Side-chain substitutions in a minibinder against a putative Budviciaceae acetyltransferase

Target acetyltransferase: MVVEKGHYPIRLSQIDDLSTIASIERAAASLFSFDILPEEEQQETLPMSMLELAQSEKRLWVAADAQDEPMGFILMDAVGDWGWVKEVGVHPSFGRRGIGRRLIDTAIVWSRHQGSSYVGLTTFRDVAWNGPFYRRIGFNDFGQQALPAFLQDALVQEQVWSRAPRIAMYLNL

Starting 65-residue minibinder: MVELEALVSREVSHRANQYLRENGLKLRLYTTAYGDNMTAYFRSKSEELIEFTKELLKKLEEEEQ

Co-folded model of the target and the binder:
């Protein structure tokens, strides 16, 4: 009999998850070389009050292990007709198990229920679990299309800490 | 590390970010938006830069009126 090995239910976050989410952020950031994300930036976590707000508004999910402990998360915003993937992370010890894809699928379903027409994000263009990963899911580059202002603003701000090319991507819903 | 949390319009956030960038004033910015409002979090080790950013946001909000 195959036990639930590899089963990682996705659920809305709870207040008690938030410190674990911060730990996941730091652990996932450690996968980047310093040439892509400087050491001091790898220690950055989302503001705790930002996570608290998202939890209260039911736009922060976790992937949980058999002990109901978070090992991945996704944070969503919504701007006009767009769902916006603000951050998605999976603990490196649980990588390559499809958890990141399942978190993104959750965000897509949520965005449809919000009545959005698109999901947008910014990511490292060339890092294998970033741009190429989203492209395999079906996200598109904007090409010559104009970016919505919130994605353009995000890319500009990300220049403060990023040492590698970043791009905006979108998915039609 | 000092953090400024501000409820701002998207236009004020955009203009502040643009101004800081154009003047070489670099600080970490996080934003979140849902419903009618946008919250911005400015983070820096420089208390002076945080205070400057606070005044910048105030001026930009006044200009929207």
């Amino acid at each position: 009999m195959v036990v639930e090995k590899g089963h990682y239910p996705i659920r809305l976050s709870q207040i008690d998850d938030l410190s674990t989410i911060a730990s996941i952020e730091r652990a996932a950031a450690s996968l980047f070389s310093f040439d892509i994300l400087p050491e001091e930036e790898q220690q950055e976590t989302l503001p705790m009050s930002m996570l608290e707000l998202a939890q209260s508004e039911k736009r922060l999910w976790v992937a949980a292990d058999a002990q109901d402990e978070p090992m991945g998360f996704i944070l969503m915003d919504a701007v006009g007709d767009w769902g916006w993937v603000k951050e998605v992370g999976v603990h490196p010890s649980f990588g390559r198990r499809g958890i990141g894809r399942r978190l993104i699928d959750t965000a897509i379903v949520w965005s449809r229920h919000q009545g959005s027409s698109y999901v947008g994000l910014t990511t490292f263009r060339d890092v294998a679990w970033n741009g190429p990963f989203y492209r395999r899911i079906g996200f598109n580059d904007f090409g010559q299309q104009a970016l919505p202002a919130f994605l353009q603003d995000a890319l500009v701000q990300e220049q403060v800490w990023s040492r590698a090319p970043r791009i905006a991507m979108y998915l039609n819903l | 590390m000092v953090e400024l949390e501000a409820l701002v319009s998207r236009e004020v956030s955009h203009r502040a970010n643009q101004y800081l960038r154009e003047n070489g004033l670099k600080l970490r910015l996080y934003t979140t938006a849902y419903g009618d409002n946008m919250t911005a979090y400015f983070r820096s080790k420089s208390e002076e830069l945080i205070e400057f950013t606070k005044e910048l946001l105030k001026k930009l909000e006044e200009e929207e009126q």

The site spans the target's Glu40 to Arg59 segment, strand residues from Asp77 to Lys86, Trp110, and a helix bearing Asp153 to Trp161. The binder meets it with its first helix, three strands and adjoining loops. All structures and binding outcomes described here are computed, and none is an experimental measurement. Each candidate alters the running best, initially the starting design, and is compared with it.

The first candidate has asparagine in place of Ala33, a loop residue whose backbone hydrogen-bonds to target Asp77 and Ala78. Predicted affinity is essentially unchanged, and alanine stays. Asparagine keeps only the Asp77 bond, while binder Tyr34 shifts toward target Val79, Trp84 and Phe150, perhaps offsetting the loss.

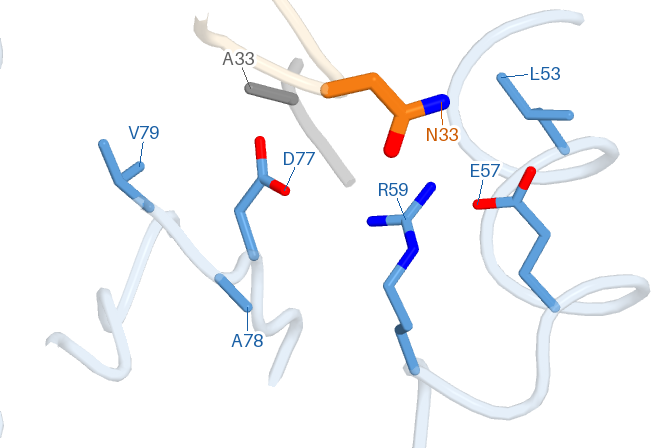
Asparagine (orange) in place of Ala33 (gray), with target residues including Asp77, Ala78 and Val79 in blue. Dashes in these pictures mark polar contacts in a single prediction; some don't hold up in repeat predictions, and the text doesn't count them.

On the third strand, valine goes in place of Tyr41, which rests against target Pro47, Ser49 and Met50. The calculation has no clear preference, so tyrosine remains. Valine reaches only Pro47, but binder Tyr30 now contacts target Met50 and may compensate.

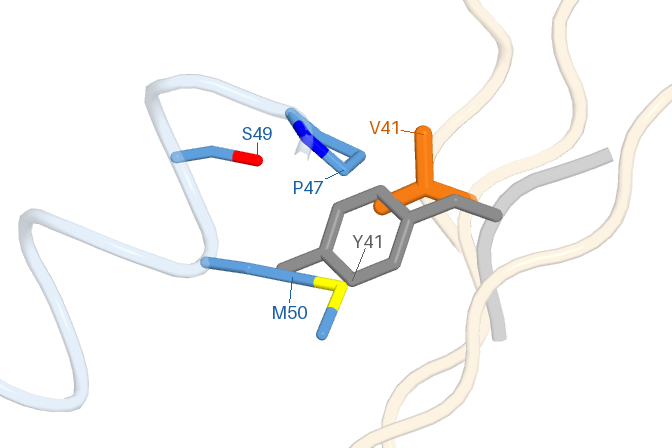
Valine in place of Tyr41, with target Pro47, Ser49 and Met50.

Isoleucine in place of Tyr34 alters a loop residue that touches target Glu57, Arg59, Ala78 and Trp110 and hydrogen-bonds to Gln114. The substitution is predicted to strengthen binding and is carried forward. Isoleucine retains only Arg59, Ala78 and Trp110 as partners, suggesting that a compact hydrophobic group suits this patch better than a long, polar-tipped one.

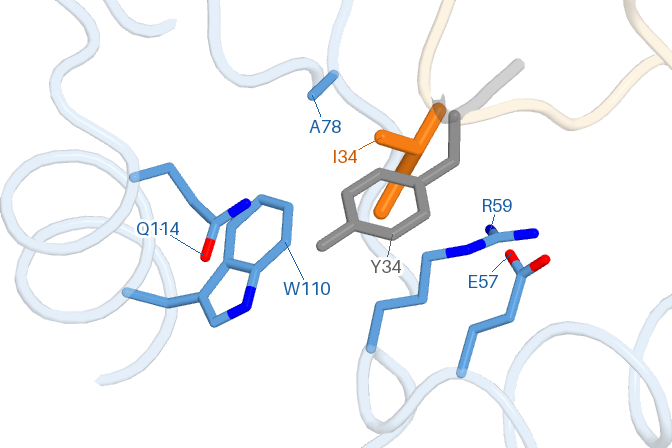
Isoleucine in place of Tyr34, with target Glu57, Arg59, Ala78, Trp110 and Gln114.

Next comes alanine in place of Tyr41, which contacts target Pro47, Ser49 and Met50 and now also hydrogen-bonds to the Met50 backbone. Predicted affinity falls, and tyrosine is kept. Alanine only grazes Pro47, and binder Ile34 loses target Ala78 and Trp110. Since valine is tolerated, the position probably needs some minimum of nonpolar bulk.

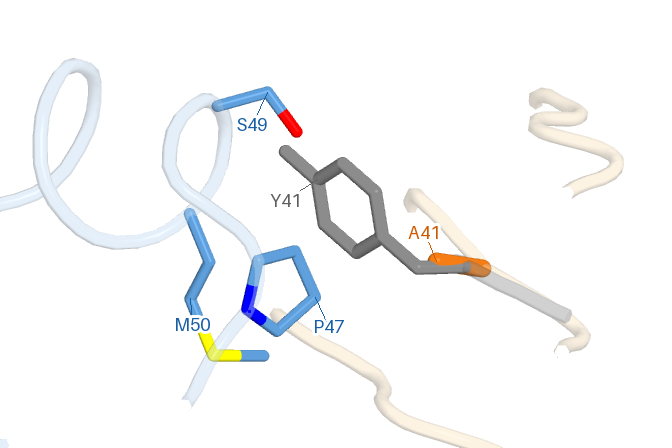
Alanine in place of Tyr41, with target Pro47, Ser49 and Met50.

The first helix receives valine in place of Arg21, which lies against target Val156 and hydrogen-bonds to Gln159. This candidate is favored by the calculation and becomes the running best. Valine keeps the Val156 contact without the hydrogen bond. A short nonpolar side chain may cover this hydrophobic spot at less cost than a flexible, charged one.

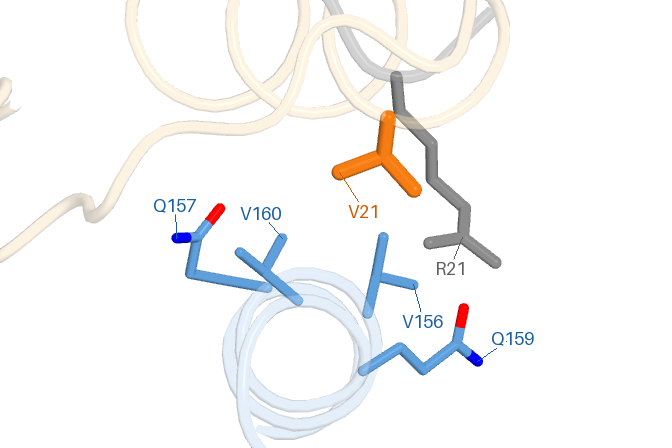
Valine in place of Arg21, with target Val156, Gln159 and Val160.

Leucine in place of Thr31 changes a second-strand residue that hydrogen-bonds to target Lys86 through both backbone and hydroxyl. Predicted affinity falls sharply, so threonine stays. Only the backbone bond survives, and binder Thr32 and Ala33 also lose contacts. The missing hydroxyl and added bulk may both unsettle this stretch.

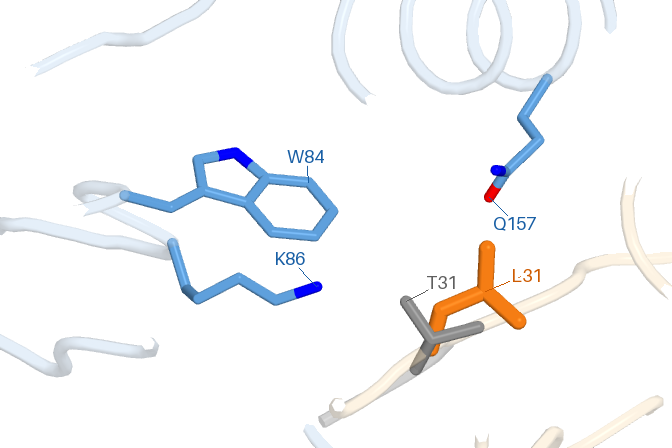
Leucine in place of Thr31, with target Trp84, Lys86 and Gln157.

On the first strand, alanine goes in place of Glu5, a hydrogen-bond partner of target Ser49. The substitution is strongly disfavored by the calculation and is dropped. Alanine has no lasting target contact, and the binder's loop at positions 33 and 34 loses its hold on target Ala78. The Ser49 bond plausibly helps seat the whole sheet.

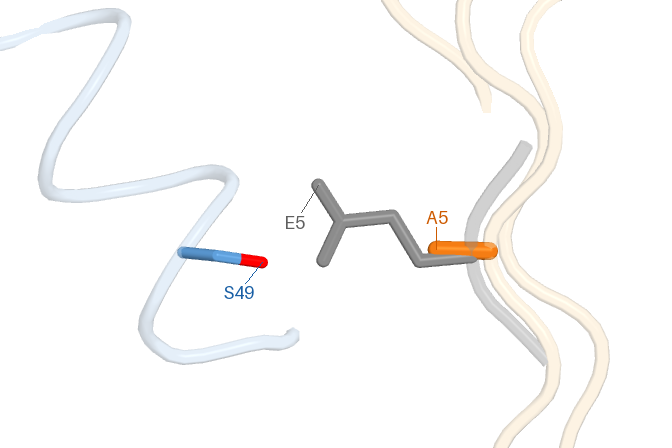
Alanine in place of Glu5, with target Ser49.

Another candidate carries phenylalanine in place of Thr31, the partner of target Lys86. It is predicted to weaken binding greatly and is set aside. The backbone bond persists without the side-chain bond, and binder Arg10, Asn17 and Leu29 lose or exchange contacts, as though the binder shifts to accommodate the ring.

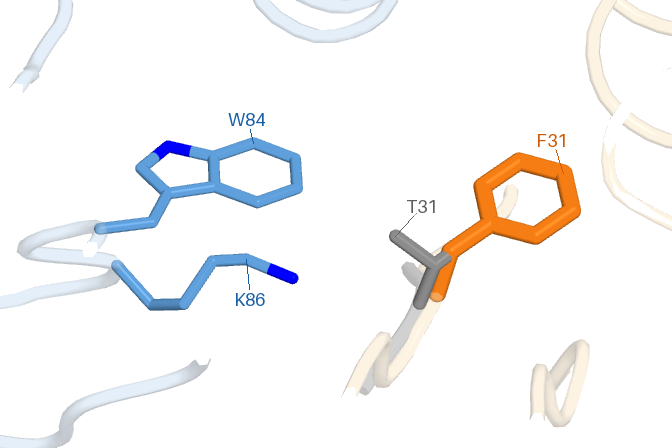
Phenylalanine in place of Thr31, with target Trp84 and Lys86.

Arginine in place of Thr31 puts a long, charged side chain where the hydroxyl meets target Lys86. Predicted affinity falls steeply, and threonine is retained. Arginine keeps the backbone bond and forms a salt bridge with target Asp153, but binder Ala33 and Ile34 lose contacts. Like leucine and phenylalanine, it is larger than threonine and cannot accept a side-chain hydrogen bond from lysine, which may explain all three results.

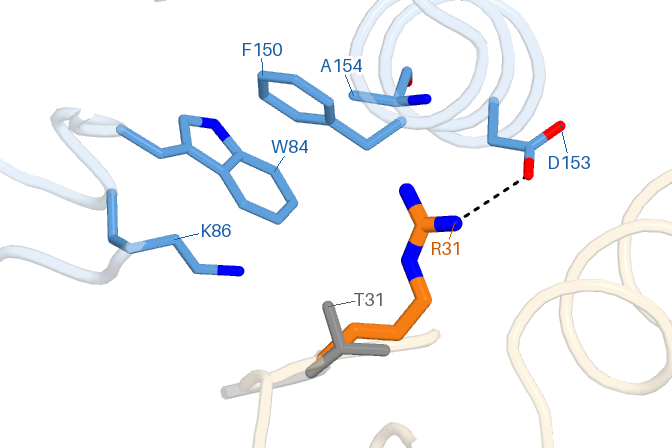
Arginine in place of Thr31, with target Trp84, Lys86, Phe150 and Asp153.

Also on the second strand is tryptophan in place of Arg28, which forms a salt bridge with target Glu41 and lies against Glu44 and Trp161. This is heavily disfavored by the calculation, leaving the running best unchanged. Tryptophan contacts target Glu44, Pro47 and Met50, apparently a poor exchange for charge pairing in an acidic region.

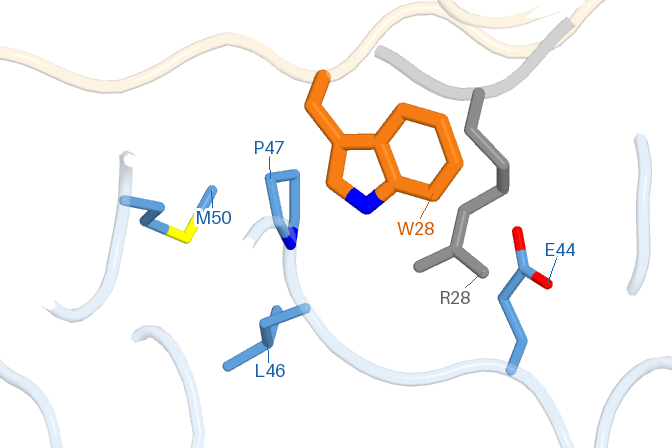
Tryptophan in place of Arg28, with the earlier binder overlaid on the new pose beside target Glu44, Leu46, Pro47 and Met50.

Aspartate in place of Tyr30 changes a second-strand residue that hydrogen-bonds to target Glu44 and covers Leu46 and Pro47. Predicted affinity falls by a wide margin, and tyrosine stays. Aspartate touches only Pro47, and binder Arg28 loses target Trp161. Loss of the ring and its hydroxyl is the likely cause, possibly compounded by repulsion from Glu44.

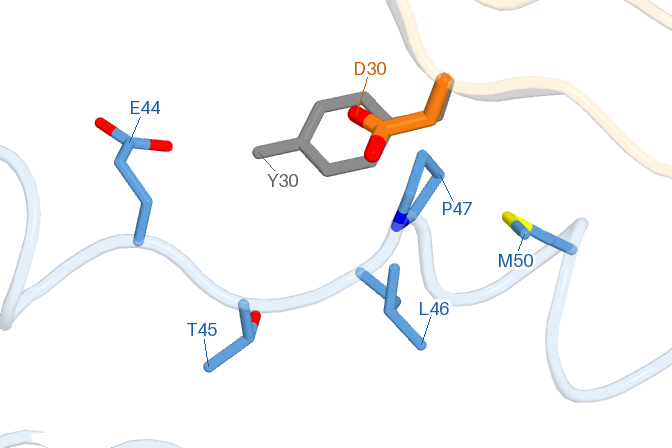
Aspartate in place of Tyr30, with target Glu44, Leu46 and Pro47.

Serine in place of Tyr30 offers a shorter hydroxyl-bearing side chain where tyrosine meets target Glu44, Leu46 and Pro47. It is predicted to weaken binding severely and is not kept. Serine also reaches only Pro47. Because it is uncharged, lost reach and packing seem to explain both substitutions better than repulsion does.

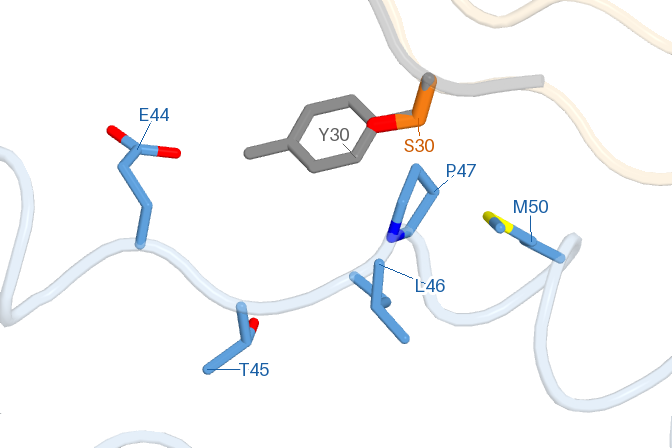
Serine in place of Tyr30, with target Glu44, Leu46 and Pro47.

In the first helix, serine goes in place of Asn17, which hydrogen-bonds to the backbone of target Asp153 and touches Gln157. Predicted affinity holds about level, and asparagine remains. Serine hydrogen-bonds to Gln157 instead, apparently an even trade.

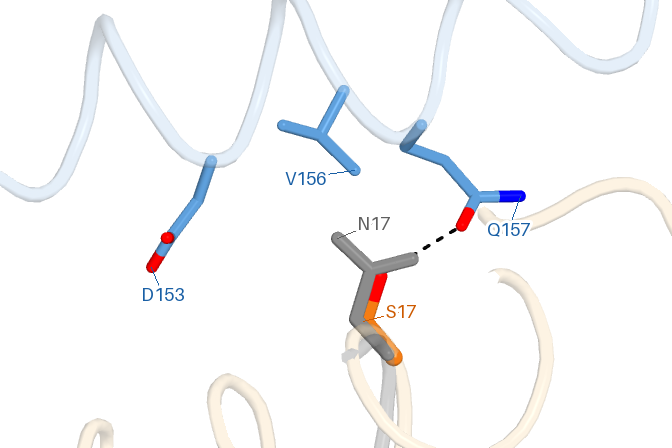
Serine in place of Asn17, with target Asp153, Val156 and Gln157.

The third strand receives threonine in place of Arg43, which pairs with target Glu44, hydrogen-bonds to the Thr45 backbone and touches Pro47. The candidate is strongly disfavored by the calculation, so arginine stays. Threonine makes no persistent target contact, probably because it lacks both the length and the charge to engage this loop.

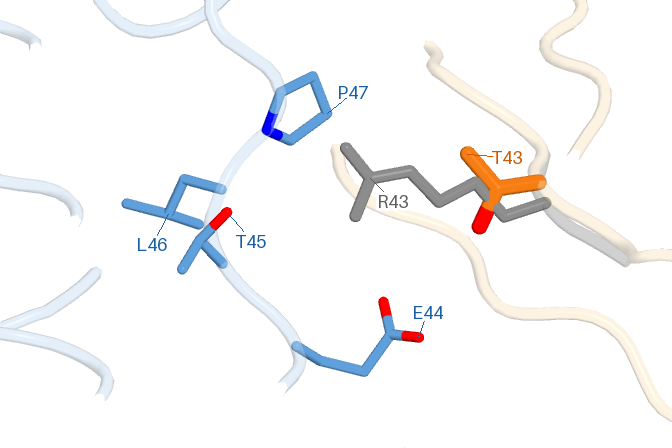
Threonine in place of Arg43, with target Glu44, Thr45 and Pro47.

Valine in place of Leu27 shortens a loop residue whose backbone hydrogen-bonds to target Gln157. Predicted affinity rises, making this the running best. Valine only brushes target Gln157 and Trp161, so its own contacts do not explain the gain. The effect may be indirect, since binder Asn17, Val21 and Lys26 gain contacts with target Gln157, Val160 and Trp161, respectively.

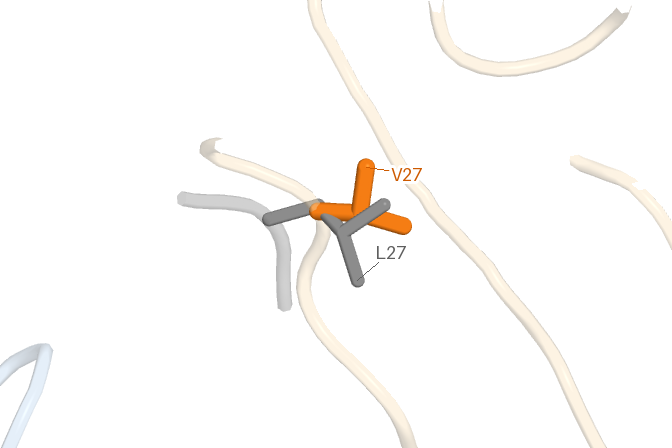
Valine in place of Leu27, with no target residue near enough to be drawn.

A further candidate has tyrosine in place of Arg28, which now forms salt bridges with target Glu41 and Glu44 and rests against Trp161. The substitution is predicted to weaken binding and is not adopted. Tyrosine hydrogen-bonds to Glu41 and contacts target Glu44, Val160 and Trp161. As with tryptophan, aromatic packing seems unable to replace the positive charge.

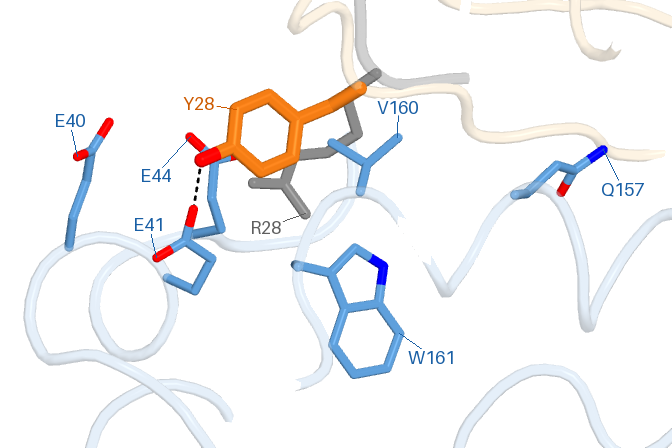
Tyrosine in place of Arg28, with target Glu41, Glu44, Val160 and Trp161.

Lysine in place of Leu29 adds charge at a second-strand position that lies against target Gln157. Predicted affinity falls, and leucine is kept. Lysine preserves that contact and adds a salt bridge with target Asp153, so the contacts alone do not explain the result. The cost of partly burying a charge may outweigh the new pairing.

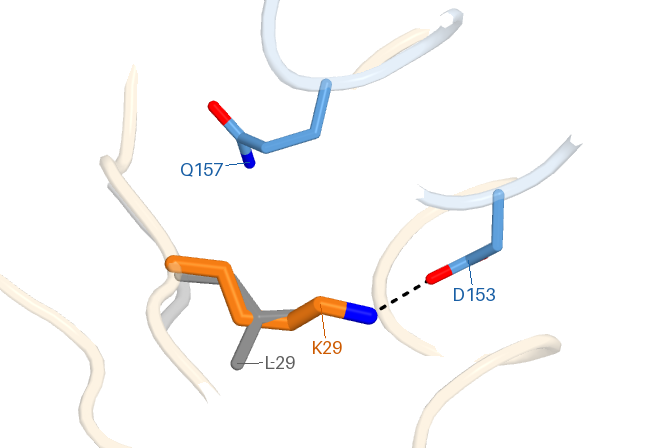
Lysine in place of Leu29, with target Asp153 and Gln157.

The best design overall combines Val21, Val27 and Ile34. Its interface is modelled with confidence, and it is strongly favored by the calculation over the starting design.

Final sequence: MVELEALVSREVSHRANQYLVENGLKVRLYTTAIGDNMTAYFRSKSEELIEFTKELLKKLEEEEQ

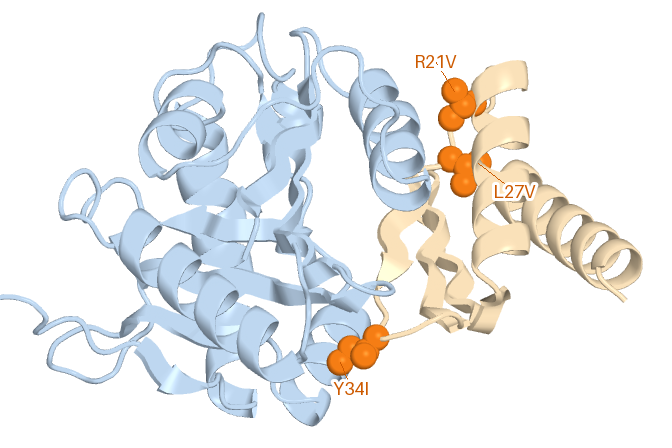
The final complex, with the target in pale blue, the binder in pale orange and side chains that differ from the start as orange spheres.

For this target, the predictions favor an interface carried by the binder's strands. They call for arginine at positions 28 and 43, facing target Glu41 and Glu44, and tyrosine at 30, spanning target Glu44, Leu46 and Pro47. They also prefer a small hydroxyl-bearing threonine at 31 for target Lys86, and a hydrogen-bonding glutamate at 5 for target Ser49. Binder Thr32 and the backbone at 33 add hydrogen bonds around target Asp77, although position 32 is not varied.

Around this core, the predictions favor compact, branched hydrophobic residues: valine at 21 against target Val156 and Val160, valine at 27, and isoleucine at 34 beside target Ala78 and Trp110. Binder position 41 accepts tyrosine or valine, 17 asparagine or serine, and 33 alanine or asparagine. The changes to avoid, by the calculation, are larger side chains at 31, short ones at 5, 30 or 43, alanine at 41, aromatic rings at 28 and lysine at 29. A new salt bridge to target Asp153, from either 29 or 31, is not enough to raise predicted affinity.